# Shaping a nanobody against a head decoration protein

A tyrosine, set beside a lysine on a β-strand, is the landmark of a patch of strands, loops and helices on the head decoration protein from Pseudomonadota. That protein is our target, and the binder is a 121-residue nanobody. Every structure and outcome here is computed rather than measured, with each swap judged by how a prediction model rates the interface.

Target sequence: MTVLTQPPGMGDVLKYELNPNFTRESVTLLAGAAYPVGAVLGRITASGKYKLATSGGTDGAQTAAAVLLYAVDATAADASALVVTRGPAIVSKAALVFDATVDDPAKTVTKHGQLTALGIIPRDTA

Starting nanobody: QVQLQESGGGVVGPGGSLRLACAFSGRTDILYIIAWFRQTPGEERDFVAAIIWSTDPASYGDFVEGRFTITRDNAKNTVNLQMNFLKPEDTADYYCAAMALDSPDYDFDYWGQGTQVTVSS

Numbering runs sequentially along each chain, without an antibody scheme. Each trial makes swaps in the template, meaning the best binder so far. We begin with a nanobody that the model cannot place reliably on the target.

## 1. Ile33Leu + Ser54Phe

Ile33Leu + Ser54Phe yields a binder predicted to grip the target far more firmly than the template. A defined complex emerges, with Leu33 in CDR1 resting against the target's Tyr16 and Pro88, and Phe54 in CDR2 against its Thr116. Both bring nonpolar surface to the site, though their contributions cannot be separated. This becomes the template.

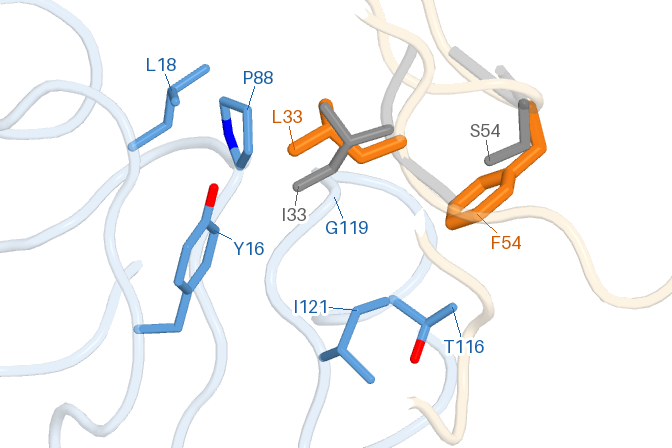
Ile33Leu + Ser54Phe near the target's Tyr16, Pro88 and Thr116, with old side chains gray, new ones orange and target residues blue. Dashes in these pictures mark polar contacts in a single prediction; the discussion ignores those that don't recur across predictions.

## 2. Asp102Arg + Phe108Arg

Asp102Arg + Phe108Arg appears highly detrimental to predicted binding. In the template's CDR3, Asp102 grazes the target's Arg123 and Phe108 brushes its Tyr16. With the arginines, no dependable complex forms. Adding positive charge near the target's Arg123 and Lys15 may cause repulsion. The template stays.

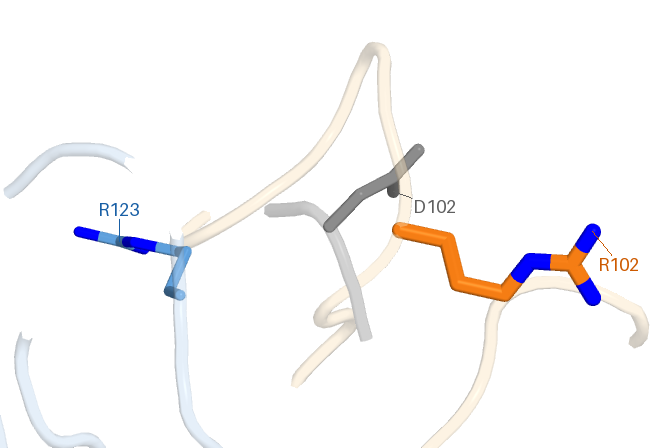
Asp102Arg beside the target's Arg123.

## 3. Ile52Met + Tyr106Phe + Phe108Tyr

Here's what Ile52Met + Tyr106Phe + Phe108Tyr does to this binder: it lowers predicted affinity. Met52 in CDR2 keeps the target's Gly87, Pro88 and Gly119 as partners, and Phe106 in CDR3 keeps Lys15, Tyr16, Ile90 and Arg123. Tyr108 adds a faint touch on the target's Leu18.

Elsewhere, the binder's Tyr32 and Phe54 gain contact with the target's Gly119, but Phe54 leaves Thr116, and the binder's Thr55 loses its hydrogen bond to the target's Ala117 backbone. That CDR2 shift may be the cost, and the swaps are dropped.

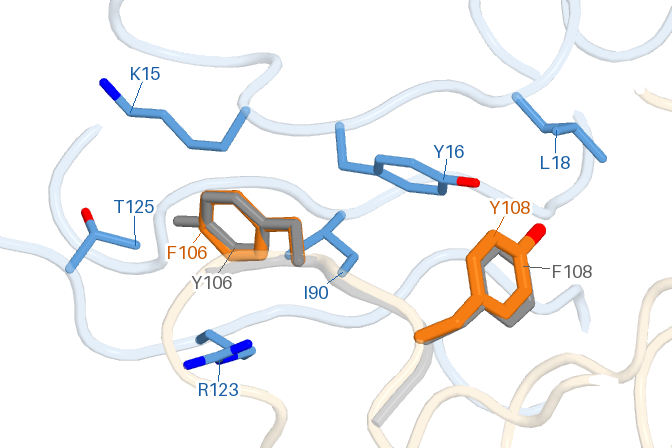
Tyr106Phe + Phe108Tyr with the target's Lys15, Tyr16, Leu18, Ile90 and Arg123.

## 4. Tyr32Phe + Phe54Asn

Note: Tyr32Phe + Phe54Asn is expected to weaken the complex severely. The template's Tyr32, in CDR1, lies against the target's Pro88, Ile90 and Ile121 and hydrogen-bonds to the backbone of Ala89 and Gly119. Phenylalanine lacks the hydroxyl for that bonding, while Asn54 replaces the ring on the target's Thr116 with a small polar group. Either could explain why the placement becomes uncertain. Neither is kept.

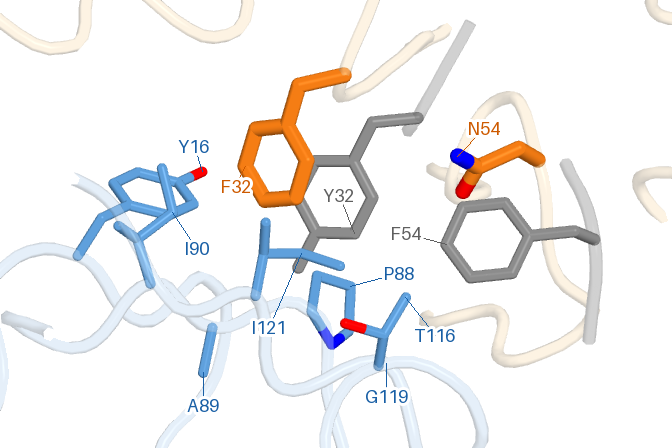
Tyr32Phe + Phe54Asn around the target's Pro88, Ala89, Thr116 and Gly119.

## 5. Tyr32Pro + Phe54Trp + Tyr106Asp

Tyr32Pro + Phe54Trp + Tyr106Asp yields a binder modelled to hold the target far less firmly, with no settled orientation. Pro32 gives up tyrosine's ring and hydroxyl, Trp54 needs more room by the target's Thr116, and Asp106 cannot cover the surface from its Tyr16 to Ile90. With so much changed, no single swap can be blamed. The template stays.

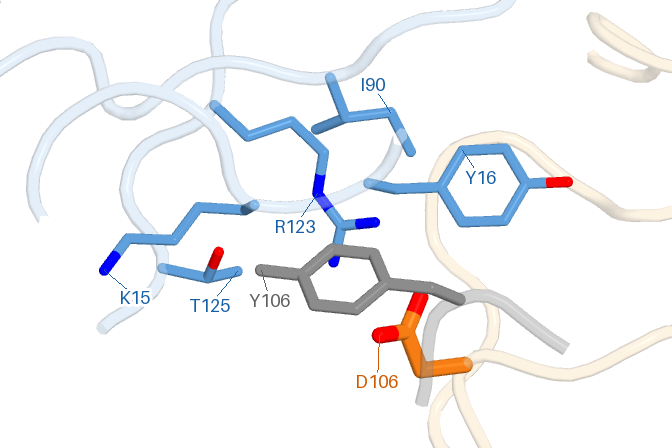
Tyr106Asp, laid onto the earlier design's pose, near the target's Lys15, Tyr16, Ile90 and Arg123.

## 6. Asp107Ser

Asp107Ser appears inconsequential for predicted binding. Neither side chain at this CDR3 position makes lasting contact with the target, which probably explains why losing the charge matters so little. The template keeps Asp107.

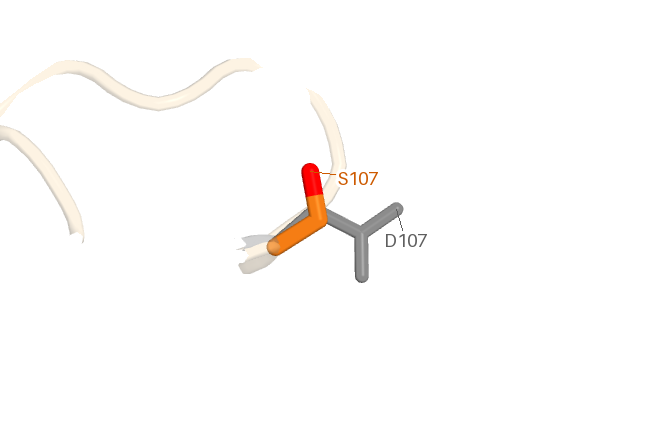
Asp107Ser, with no target residue close enough to draw.

## 7. Leu33Val + Ser59Asn + Tyr106Gly

Here's what Leu33Val + Ser59Asn + Tyr106Gly does: it lowers computed affinity. The shorter Val33 still meets the target's Pro88 but misses Tyr16. Asn59 in CDR2 stays against the target's Phe22 without serine's hydrogen bond to Asn19, and Gly106 only skims its Tyr16 and Ile90. The binder's Leu101 gains a backbone hydrogen bond to the target's Arg123, apparently too little to compensate. We keep the template.

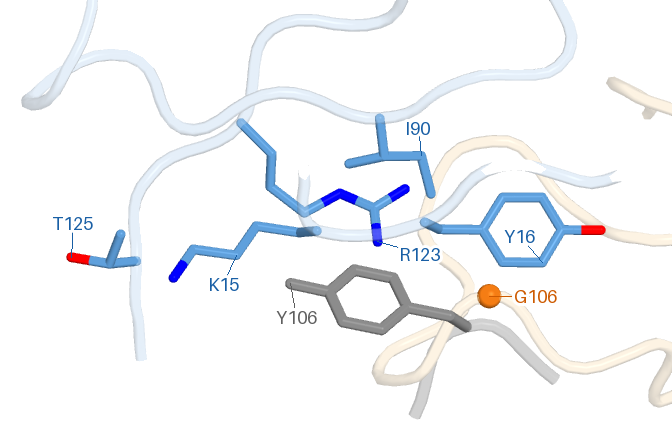
Tyr106Gly facing the target's Lys15, Tyr16, Ile90 and Arg123.

## 8. Phe54Glu

Note: Phe54Glu is expected to weaken the complex sharply. The ring against the target's Thr116 is gone, and the model no longer settles on a binding position. This lone swap suggests that the spot suits a nonpolar group much better than a carboxylate, which is costly to strip of water. Phe54 stays.

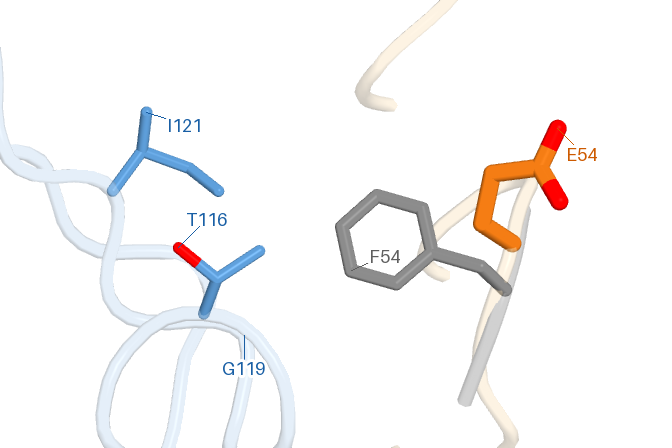
Phe54Glu near the target's Thr116, Gly119 and Ile121.

## 9. Ser59Leu + Ser103Arg + Phe108Tyr

Ser59Leu + Ser103Arg + Phe108Tyr yields a binder predicted to grip less firmly than the template. Leu59 spreads over the target's Leu18, Phe22 and Pro88 but forfeits the hydrogen bond to Asn19. Arg103 in CDR3 retains its backbone hydrogen bond to the target's Arg123, while bringing like charges close. Tyr108 again brushes the target's Tyr16 and Leu18. The added packing may not repay those polar costs, and the swaps are discarded.

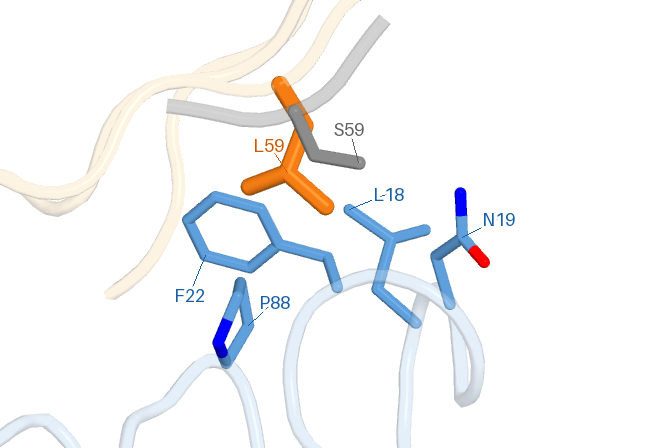
Ser59Leu among the target's Leu18, Asn19, Phe22 and Pro88.

## 10. Pro57Tyr + Met99Ile

Pro57Tyr + Met99Ile appears very damaging to modelled binding. The template's Pro57, in CDR2, sits against the target's Phe22 and Arg86, and Met99, in CDR3, against its Tyr16. The variant has no reliable placement. Tyrosine may be too bulky at 57, or branched isoleucine may fit less well than flexible methionine. The template stands.

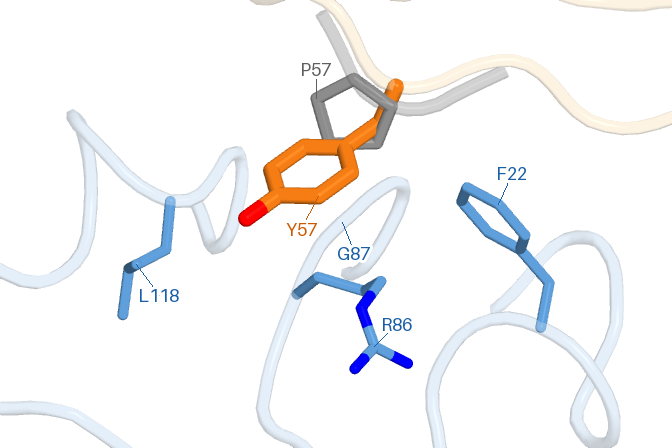
Pro57Tyr near the target's Phe22, Arg86 and Leu118.

## 11. Tyr32Phe + Pro57Thr + Leu101Gly

Here's what Tyr32Phe + Pro57Thr + Leu101Gly does: it cuts predicted affinity steeply. Position 32 again loses its hydroxyl, polar Thr57 replaces the proline by the target's Phe22, and Gly101 removes the CDR3 side chain that leaned on its Ile121. Any of these could be why the complex loses definition. None carries forward.

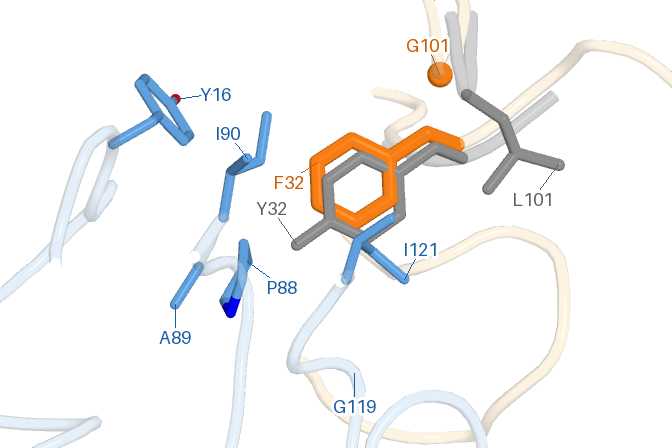
Tyr32Phe + Leu101Gly with the target's Pro88, Ala89, Gly119 and Ile121.

## 12. Ala50Tyr + Met99Tyr + Tyr106Trp

Note: Ala50Tyr + Met99Tyr + Tyr106Trp is expected to weaken the complex greatly. In the template, Ala50 in CDR2 just reaches the target's Leu18, while Met99 and Tyr106 share its Tyr16. Every replacement is larger, so crowding is a plausible reason that no trustworthy arrangement emerges. The template is unchanged.

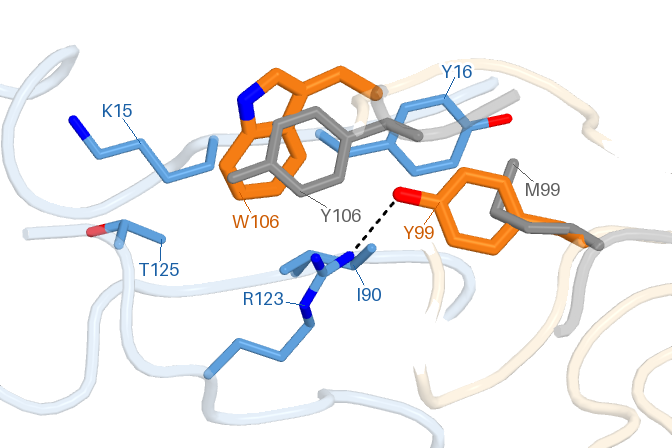
Tyr106Trp + Met99Tyr around the target's Lys15, Tyr16, Ile90 and Arg123.

## 13. Phe54Ile

Phe54Ile yields a binder with a looser predicted grip. Where phenylalanine presses against the target's Thr116, isoleucine only glances off Thr116 and Ile121. The loss is milder than with glutamate, suggesting that nonpolar character helps and that the ring's reach adds more. Phe54 stays.

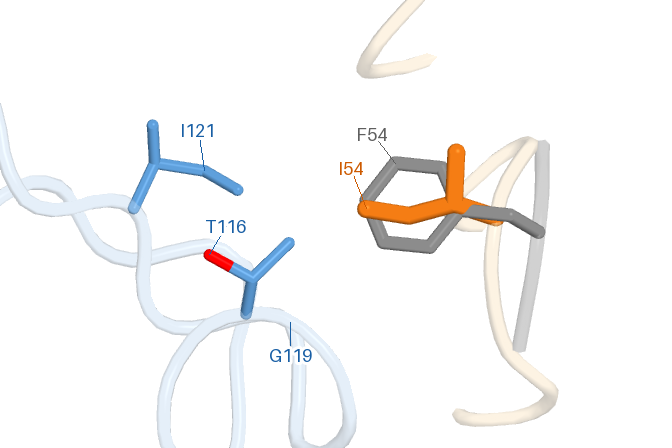
Phe54Ile beside the target's Thr116, Gly119 and Ile121.

## 14. Leu33Phe + Thr55Leu + Ser103Asp

Leu33Phe + Thr55Leu + Ser103Asp appears strongly detrimental to computed binding, leaving the binder's position unresolved. Phe33 may overfill leucine's space by the target's Tyr16 and Pro88. Leu55 cannot repeat threonine's hydrogen bond to the target's Ala117, and Asp103 alters a residue whose backbone engages its Arg123. The causes cannot be separated, and we keep the template.

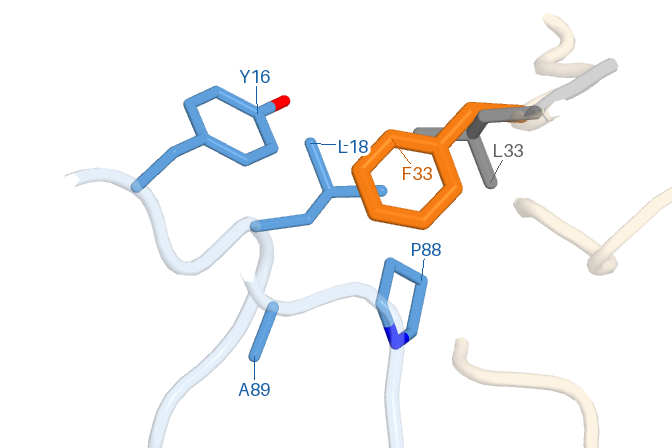
Leu33Phe near the target's Tyr16, Leu18 and Pro88.

## 15. Ala58Ser

Here's what Ala58Ser does to this binder: it raises predicted affinity. This CDR2 residue makes only light contact with the target's Phe22 before and after, so the contacts do not explain the gain. The Ser58 variant becomes the template.

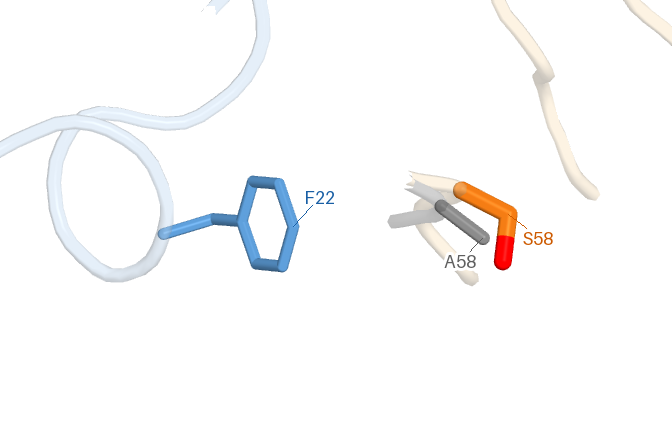
Ala58Ser beside the target's Phe22.

## 16. Tyr32Phe + Tyr106Phe

Note: Tyr32Phe + Tyr106Phe is expected to weaken the complex greatly. Both rings keep their packing partners, but Phe32 cannot hydrogen-bond to the backbone of the target's Ala89 and Gly119. Tyr106Phe was part of a milder loss in trial 3, whereas every variant lacking Tyr32 falls sharply. That points to the Tyr32 hydroxyl, although it is never removed alone. Both tyrosines stay.

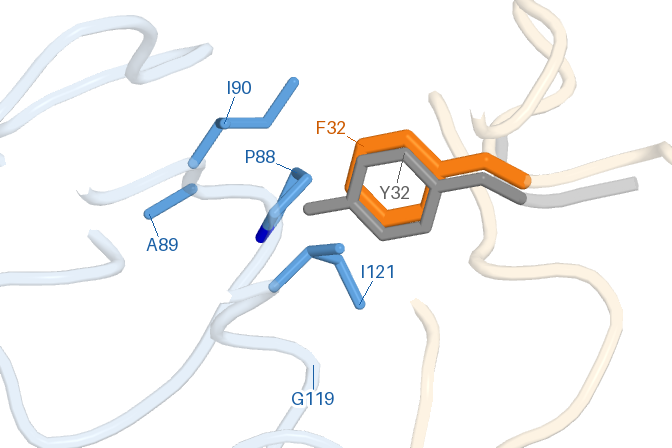
Tyr32Phe with the target's Pro88, Ala89, Ile90, Gly119 and Ile121.

## 17. Thr55Val + Pro57Ile + Ser58Ala

Thr55Val + Pro57Ile + Ser58Ala yields a binder predicted to grip more firmly than the template. Val55 gives up the hydrogen bond to the target's Ala117 and now lightly touches Ala117 and Gly119. Pro57 in this template rests on the target's Arg86, whereas Ile57 lies against its Phe22 and Leu118. Position 58 returns to alanine and still grazes the target's Phe22. The new hydrophobic packing plausibly drives the gain, though no swap is isolated. This becomes the template.

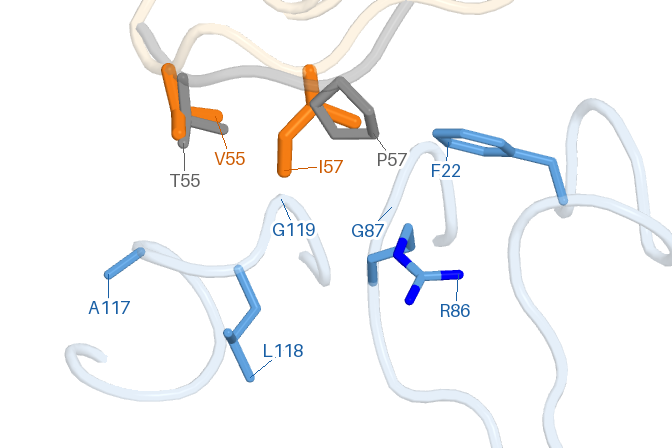
Pro57Ile + Thr55Val among the target's Phe22, Arg86, Ala117, Leu118 and Gly119.

## What this target wants

The best design comes from trial 17 and differs from the start by Ile33Leu + Ser54Phe + Thr55Val + Pro57Ile. Its interface is modelled with confidence, and its predicted binding is far better than the starting nanobody's.

Final nanobody: QVQLQESGGGVVGPGGSLRLACAFSGRTDILYLIAWFRQTPGEERDFVAAIIWFVDIASYGDFVEGRFTITRDNAKNTVNLQMNFLKPEDTADYYCAAMALDSPDYDFDYWGQGTQVTVSS

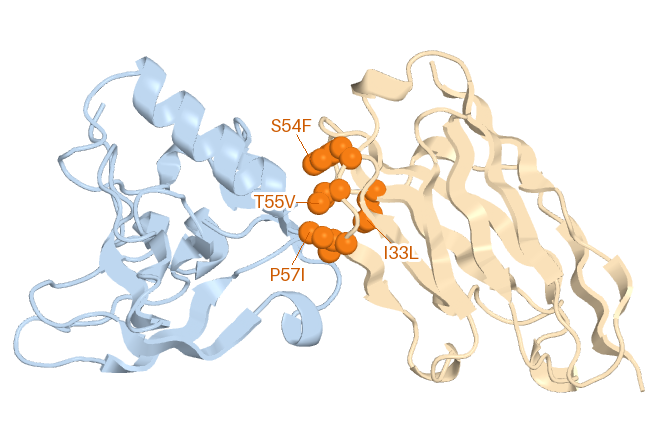
The whole final complex, with the target pale blue, the binder pale orange and side chains that differ from the start as orange spheres.

The predictions favor a largely hydrophobic interface, anchored by hydrogen bonds. In CDR1, they favor tyrosine at 32, bonding to the target's Ala89 and Gly119 backbone, and a medium-sized leucine at 33 against its Tyr16 and Pro88.

In CDR2, they favor Ile52 over the target's Gly87, Pro88 and Gly119, Phe54 against its Thr116 and Ile121, and Ile57 and a small Ser59 by its Phe22. Framework Phe47 covers the target's Leu18.

In CDR3, they favor Met99 on the target's Tyr16, Leu101 on its Ile121, and Tyr106 across its Lys15, Tyr16, Ile90 and Arg123. The backbones of the binder's Leu101 and Ser103 also hydrogen-bond to that arginine.

The clearest predicted liability is a negative charge at binder position 54, where a smaller aliphatic group also costs something. Combined swaps further warn against losing the Tyr32 hydroxyl, adding arginines to CDR3, and forcing larger rings into positions 33, 50, 57, 99 or 106.